The site on the phage XkdN-like protein from Veillonella posed a problem of mixed chemistry. Aliphatic and aromatic side chains from helices, strands and loops lay among acidic and basic ones, so a binder had to cover nonpolar surface while accommodating charged groups that are costly to remove from water.

Target sequence: MKDANKEKKTVRIDIFDIEEDKAQQYLKDREDCAQAAEAVMAKYCKDIKRETLDPEEGQGVVGYFKTGEVLLSVLLDPFEIPVMKVAMERGKLEEYVLAANGFTLETIQEVMKEADK

Starting minibinder, 72 residues: QREAKLKKEARVIRTIDHYEKVLRALEGFIREVKGVDNAAYAEALAIKADFERFIQELKDELVEVRRQIAAS

This is the structural model for those sequences.
Amino acid sequence: MKDANKEKKTVRIDIFDIEEDKAQQYLKDREDCAQAAEAVMAKYCKDIKRETLDPEEGQGVVGYFKTGEVLLSVLLDPFEIPVMKVAMERGKLEEYVLAANGFTLETIQEVMKEADK
Amino acid sequence: QREAKLKKEARVIRTIDHYEKVLRALEGFIREVKGVDNAAYAEALAIKADFERFIQELKDELVEVRRQIAAS
Repeated sequence: MKDANKEKKTVRIDIFDIEEDKAQQYLKDREDCAQAAEAVMAKYCKDIKRETLDPEEGQGVVGYFKTGEVLLSVLLDPFEIPVMKVAMERGKLEEYVLAANGFTLETIQEVMKEADK
Repeated sequence: QREAKLKKEARVIRTIDHYEKVLRALEGFIREVKGVDNAAYAEALAIKADFERFIQELKDELVEVRRQIAAS
């Protein structure tokens, strides 16, 4: 006999099917990660937006230069959110956000100095 | 249309590049917890395995988009 719990219901969040009993935690984690990423990006970016990047990629947080070019981005999805949570728990989110975008603390500072000229 | 397919190709390439950088950062965390926190290590390895599968799916999508561009 099939157990009803074995056929777990899902809800659609962004482009992902999330188990119904995990959906509230997922939404909380997504919001926590988004806010934390925005705080990191505020140190370097002029505009920060939550965007639906591509129907197949879902939502992200995108930080822009004053010229309109993307400087930093993260994706808010079931794959990157767990990585951001681990980084946040260890006090390493800034290093993570920079590394995920190809920067070290030193190289992002050089980019900021060039943009101020 | 061809222009839309070229835009999608560029987005998929950028997303793959981003996730590969994420994967390298995750590997750094895995090295830090190995032998120190068995539960965190096991969780990080499972996250990495899921992430590698997702990157491969994106690479497969890139191949298909490129085939569609070549046919247009």

Every structure and binding effect described here was predicted by computation, not measured. Each round altered the parent, meaning the best binder so far, and was compared with it.

## Round 1: Tyr19→Phe

Tyr19, in the binder's first helix, lay against target Leu75 and hydrogen-bonded to Asp77. Phenylalanine was predicted to bind worse and was dropped. The variant could not be placed reliably, but the missing hydroxyl suggested that the bond to Asp77 mattered.

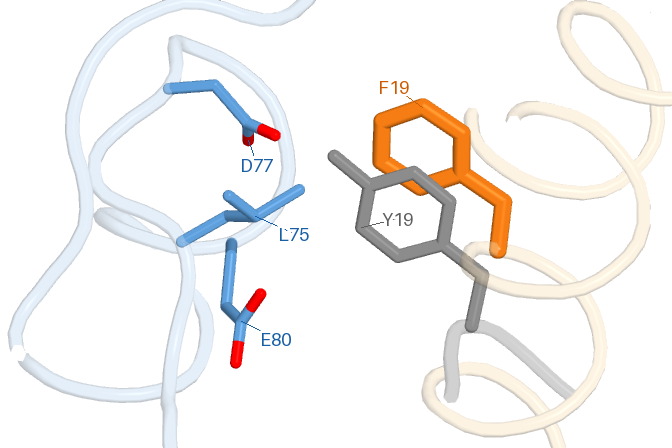
Tyr19→Phe is shown with the old side chain gray, the new one orange, and target Leu75, Asp77 and Glu80 blue. Here and below, any dashes link polar atoms that lie close in one sampled model; the description keeps to bonds found in a majority of the models.

## Round 2: Phe51→Leu

In the second helix, Phe51 rested on target Phe79. Leucine gave a large predicted gain and entered the parent. It only grazed Phe79, while binder Tyr19 now packed against target Asp77. The smaller side chain may have relieved crowding and let the binder settle onto this loop.

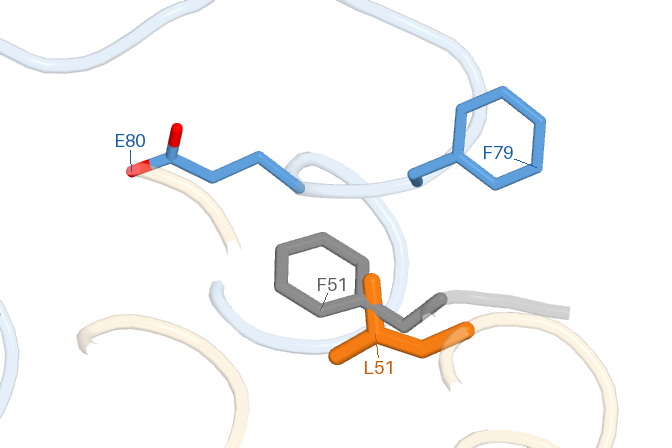
Phe51→Leu appears beside target Phe79 and Glu80.

## Round 3: Asp50→Pro

Asp50, also in the second helix, just brushed target Phe79. Proline left predicted affinity about the same and was not adopted. Its contact was equally faint, and its usual cost to a helix was not evident.

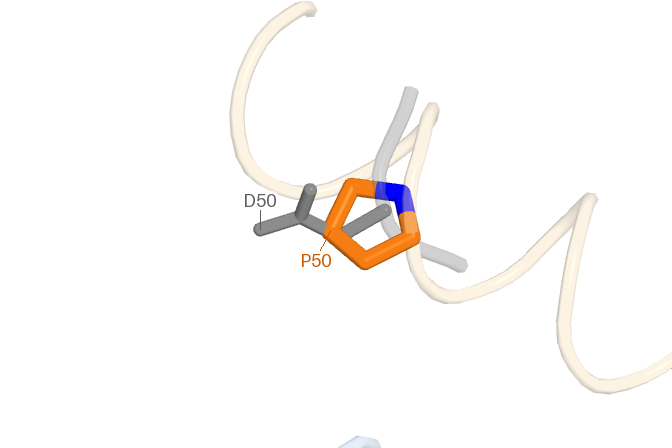
Asp50→Pro is shown with no target residue near enough to draw.

## Round 4: Ala25→Tyr

Ala25 in the first helix sat against target Tyr96. The change to tyrosine was computed to be unfavorable, so alanine stayed. The ring reached target Val83 as well as Tyr96, but binder Phe29 lost target Ala87, suggesting that the two binder rings competed for space.

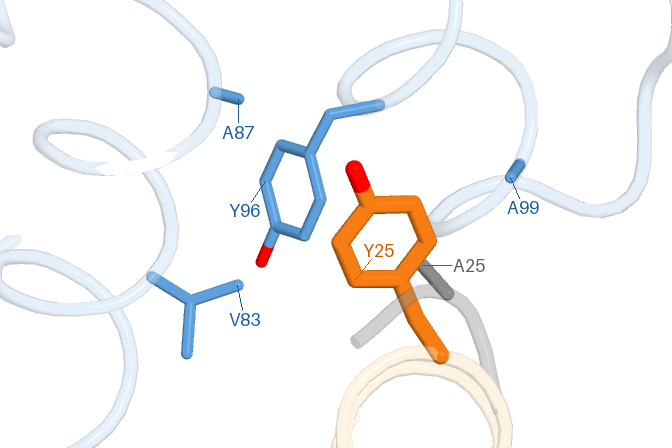
Ala25→Tyr is drawn among target Val83, Ala87, Tyr96 and Ala99.

## Round 5: Arg24→Asn

Arg24, in the first helix, had no lasting contact with the target. Asparagine came out level in the prediction, and the parent stood. Binder Arg11 picked up target Glu57, but Asn24 itself found no partner, consistent with a position outside the interface.

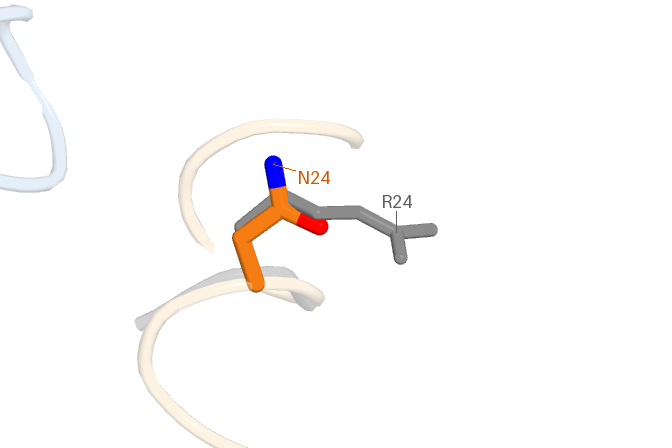
Arg24→Asn appears without any nearby target residue.

## Round 6: Ala25→Met

Methionine replaced the small Ala25 that met target Tyr96. The predicted loss was large, and the change was discarded. Met25 touched Tyr96 and Ala99, but binder Lys21 lost target Ala100 and binder Val22 lost Tyr96. The longer chain probably displaced its neighbors along the first helix.

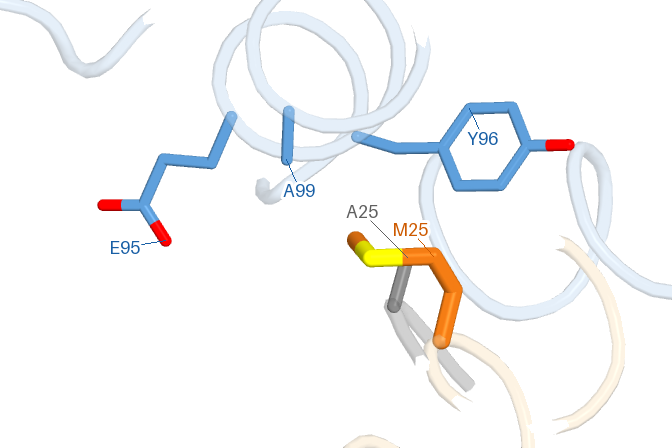
Ala25→Met is shown with target Glu95, Tyr96 and Ala99.

## Round 7: Asp50→Tyr

Asp50, with its marginal contact to target Phe79, was changed to tyrosine. This came out far behind in the prediction and was set aside. No dependable bound structure emerged, so contacts could not explain the result. Since compact proline had been tolerated, bulk seemed a likelier cause than lost charge.

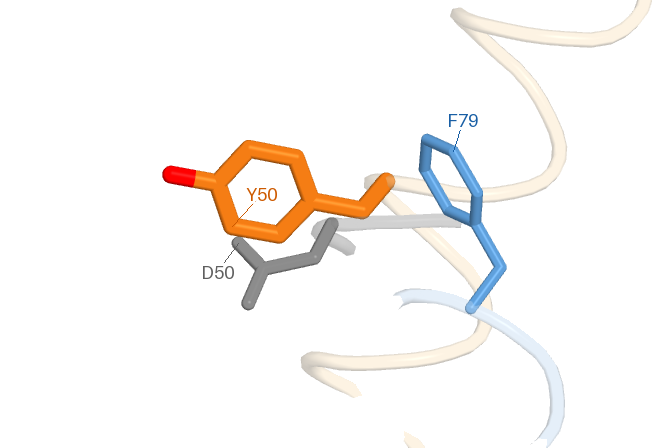
Asp50→Tyr is drawn next to target Phe79.

## Round 8: Glu43→Arg

Glu43 in the second helix held its negative charge close to target Glu89. With arginine, predicted affinity was much higher, and this variant became the parent. Arg43 made only glancing contact with Glu89, so the benefit probably came from replacing repulsion with a loose attraction.

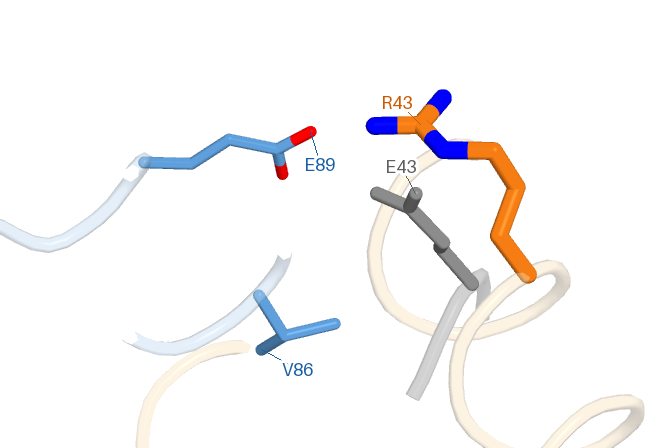
Glu43→Arg appears with target Val86 and Glu89.

## Round 9: Arg11→His

Early in the first helix, Arg11 formed salt bridges with target Asp54 and Glu56. Histidine made little predicted difference and was not kept. It hydrogen-bonded to Asp54 and lay against Glu56 and Glu57. These contacts may have offset the loss of the salt bridges and of links from binder Thr15, Val22 and Phe29 to target Glu57, Tyr96 and Arg90, respectively.

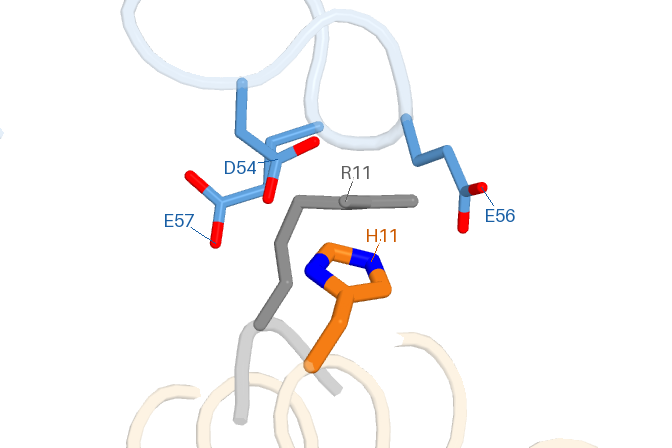
Arg11→His is shown near target Asp54, Glu56 and Glu57.

## Round 10: Phe29→Tyr

Phe29 in the first helix nestled among target Val86, Ala87, Arg90, Lys92 and Tyr96. Tyrosine brought a predicted loss, leaving the parent as it was. Only the Val86 and Arg90 contacts survived, perhaps because the ring shifted to avoid burying an unpaired hydroxyl.

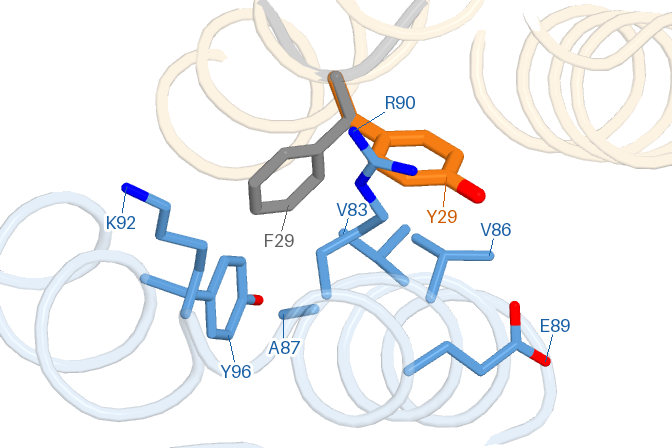
Phe29→Tyr is drawn with target residues including Val86, Ala87, Arg90, Lys92 and Tyr96.

## Round 11: Ile47→Ala

From the second helix, Ile47 pressed on target Pro82. Alanine was predicted to bind much worse and was rejected. It scarcely reached the proline. New contacts from binder Phe29 to target Val83 and binder Asp50 to target Phe79 apparently could not replace that nonpolar cover.

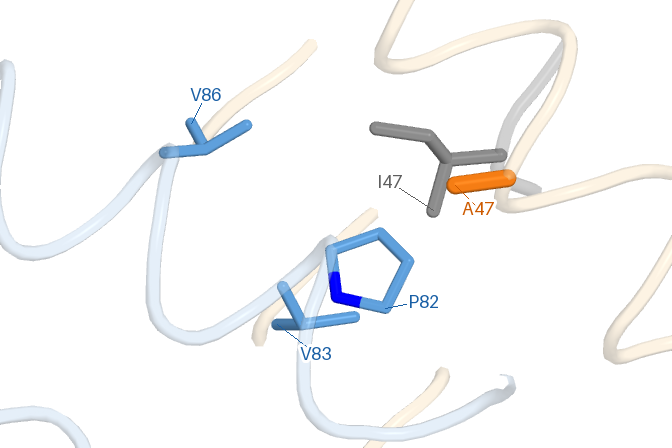
Ile47→Ala appears beside target Pro82, Val83 and Val86.

## Round 12: Ala25→Trp and Phe29→Gln

Both binder residues touched target Tyr96, with Phe29 also covering Val86, Ala87, Arg90 and Lys92. The double change was computed to be roughly neutral and was not carried forward. Trp25 spread over target Val83, Val86, Ala87, Lys92, Tyr96 and Ala99 and hydrogen-bonded to Glu95, while Gln29 hydrogen-bonded to Arg90. Tryptophan seemed to take over the vacated surface, as though the patch had room for one large ring from either position.

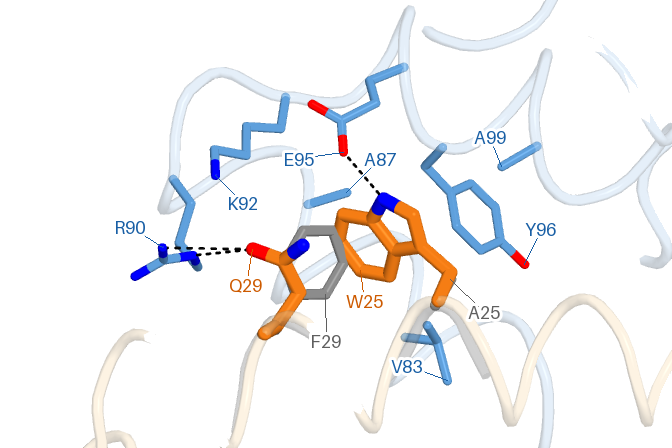
Ala25→Trp and Phe29→Gln are shown with target Val83, Ala87, Arg90, Lys92, Glu95, Tyr96 and Ala99.

## Round 13: Lys21→His and Arg43→Lys

Lys21 in the first helix lay along target Ala100 and Gly102, and binder Arg43 skimmed target Glu89. Together the changes produced a large predicted loss, and neither was kept. His21 retained only Ala100, Lys43 formed a salt bridge with Glu89, and binder Glu32 lost its bridge to target Arg90. The lost contacts may have contributed, but neither change could be blamed alone.

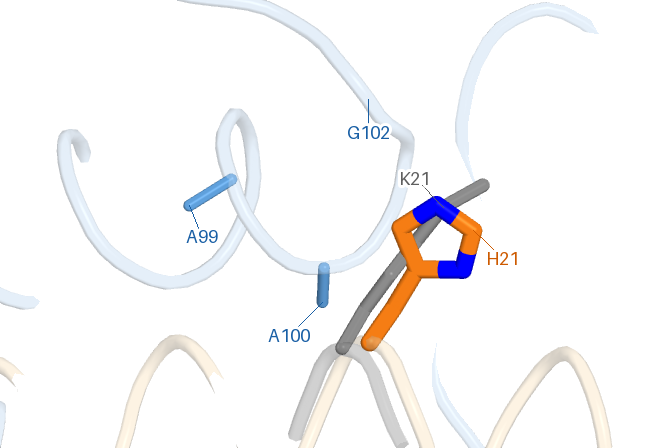
Lys21→His is drawn with target Ala99, Ala100 and Gly102.

## Round 14: Leu26→Val

Leu26 in the first helix leaned on target Val83. Predicted affinity was much lower with valine, so leucine remained. Val26 still met Val83, but binder Val22 lost target Glu80 and Val83, binder Thr15 lost its hydrogen bond to target Glu57, and binder Arg43 approached the like charge of target Lys85. The shorter, beta-branched residue may have shifted the binder's whole seating.

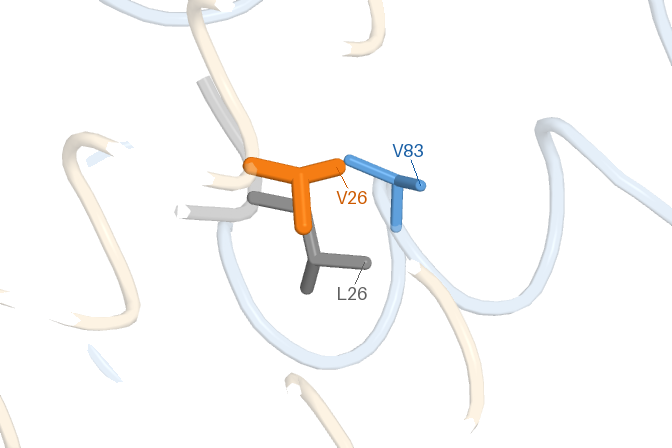
Leu26→Val appears against target Val83.

## Round 15: Ile47→Phe

Phenylalanine took the place of Ile47, the binder's contact with target Pro82. It was computed to be strongly unfavorable and was dropped. The ring touched both Pro82 and Val86, so the contacts alone did not explain the loss. Its flat, rigid shape may have fitted poorly.

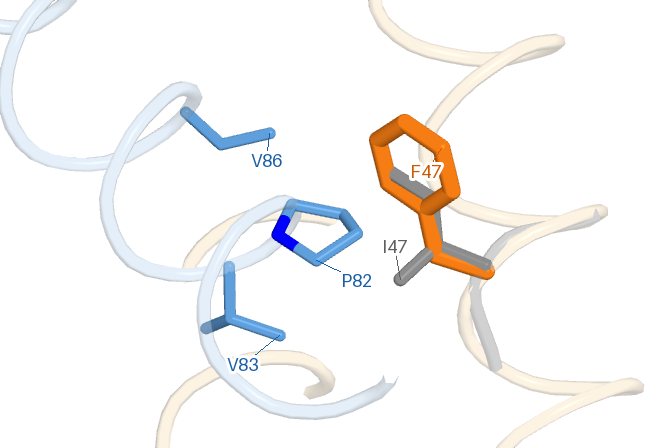
Ile47→Phe is shown with target Pro82, Val83 and Val86.

## Round 16: Asn38→Asp

Asn38 in the second helix had no regular partner on the target. The prediction was essentially unchanged by aspartate, and the parent was retained. Asp38 also stayed clear, presumably too distant for its charge to matter.

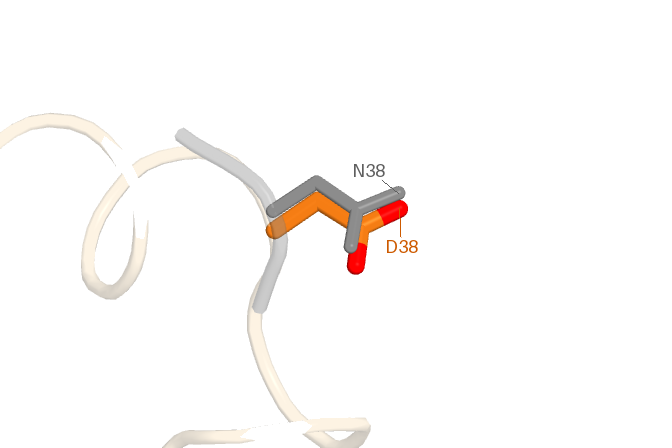
Asn38→Asp is drawn with no target residue in range.

## Round 17: Ala44→Tyr and Phe54→Arg

In the second helix, Ala44 made no persistent target contact, while Phe54 lay on target Phe79. The pair came out ahead in the prediction, and both joined the parent. Tyr44 packed against target Val86 and Arg90 and hydrogen-bonded to Glu89. Binder Arg54 stayed on Phe79, now joined by binder Tyr19, although Arg11 lost its salt bridge to target Glu56. The added reach of Tyr44 was a plausible cause, but neither change was tested alone.

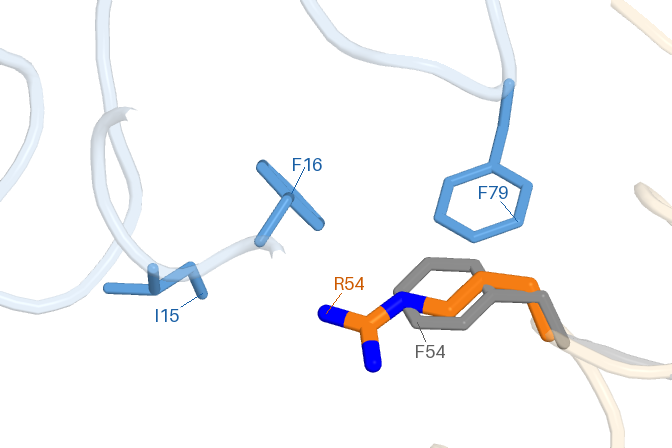
Phe54→Arg appears with target Ile15, Phe16 and Phe79.

## Round 18: Glu32→Leu

Glu32 in the first helix formed salt bridges with target Arg90 and Lys92. Leucine was predicted to bind about as well and was not adopted. It held no stable contact, and binder Tyr44 slipped off Arg90. The bridges may have been worth little because water competes well for exposed charges.

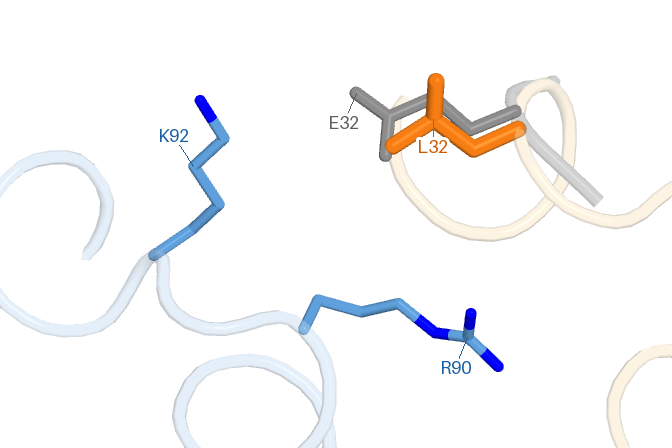
Glu32→Leu is shown near target Arg90 and Lys92.

## Round 19: Lys21→His and Arg43→Lys

This pair recurred on a parent whose Lys21 touched target Ala100, Asn101 and Gly102 and whose Arg43 formed a salt bridge with target Glu89. Predicted affinity hardly moved, and the parent stood. His21 again kept only Ala100, Lys43 maintained the bridge, and binder Tyr44 lost its hydrogen bond to Glu89. The changes from round 17 may have cushioned the pair, though the contacts did not show how.

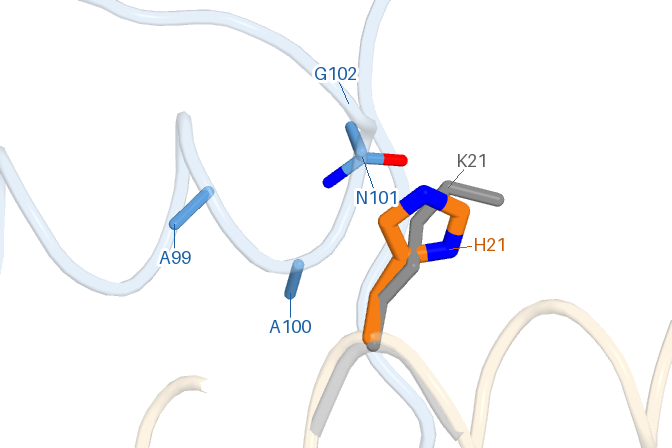
Lys21→His is drawn beside target Ala99, Ala100, Asn101 and Gly102.

## The resulting design

The best design was the parent from round 17, carrying Glu43→Arg, Ala44→Tyr, Phe51→Leu and Phe54→Arg. It was predicted to bind far better than the start, and its interface was modelled with confidence.

Final sequence: QREAKLKKEARVIRTIDHYEKVLRALEGFIREVKGVDNAAYARYLAIKADLERRIQELKDELVEVRRQIAAS

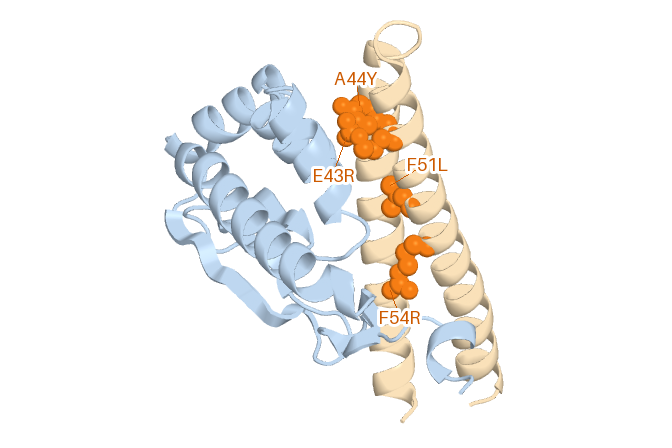
The final complex is shown with the target pale blue, the binder pale orange, and side chains that differ from the start as orange spheres.

## What this target wants

The predictions favored a closely fitted nonpolar center: binder Leu26 on target Val83, Ile47 on target Pro82, and Phe29 among target Val86, Ala87 and Tyr96, with a small Ala25 alongside. A large residue at binder position 25 was tolerated only as tryptophan paired with glutamine at 29.

Around that center they favored polar partners for the target's acids, with binder Tyr19 offering a hydroxyl to Asp77 and binder Arg43 facing Glu89. Binder His18 hydrogen-bonded to target Glu80 and the Ala100 backbone but was never varied. Leucine was preferred over phenylalanine at binder position 51, and Tyr44 and Arg54 were favored as a pair. The salt bridges from binder positions 11 and 32 appeared dispensable, and positions 24 and 38 were indifferent to the changes tried.

On the binder, the predictions argued against an acid at 43, tyrosine at 29 or 50, valine at 26, and either shrinking or enlarging Ile47. Changing Lys21 and Arg43 together was costly or neutral depending on the parent. Reaching more target residues often went with lower predicted affinity, so the favored side chain was generally one that filled its space while leaving its neighbors seated.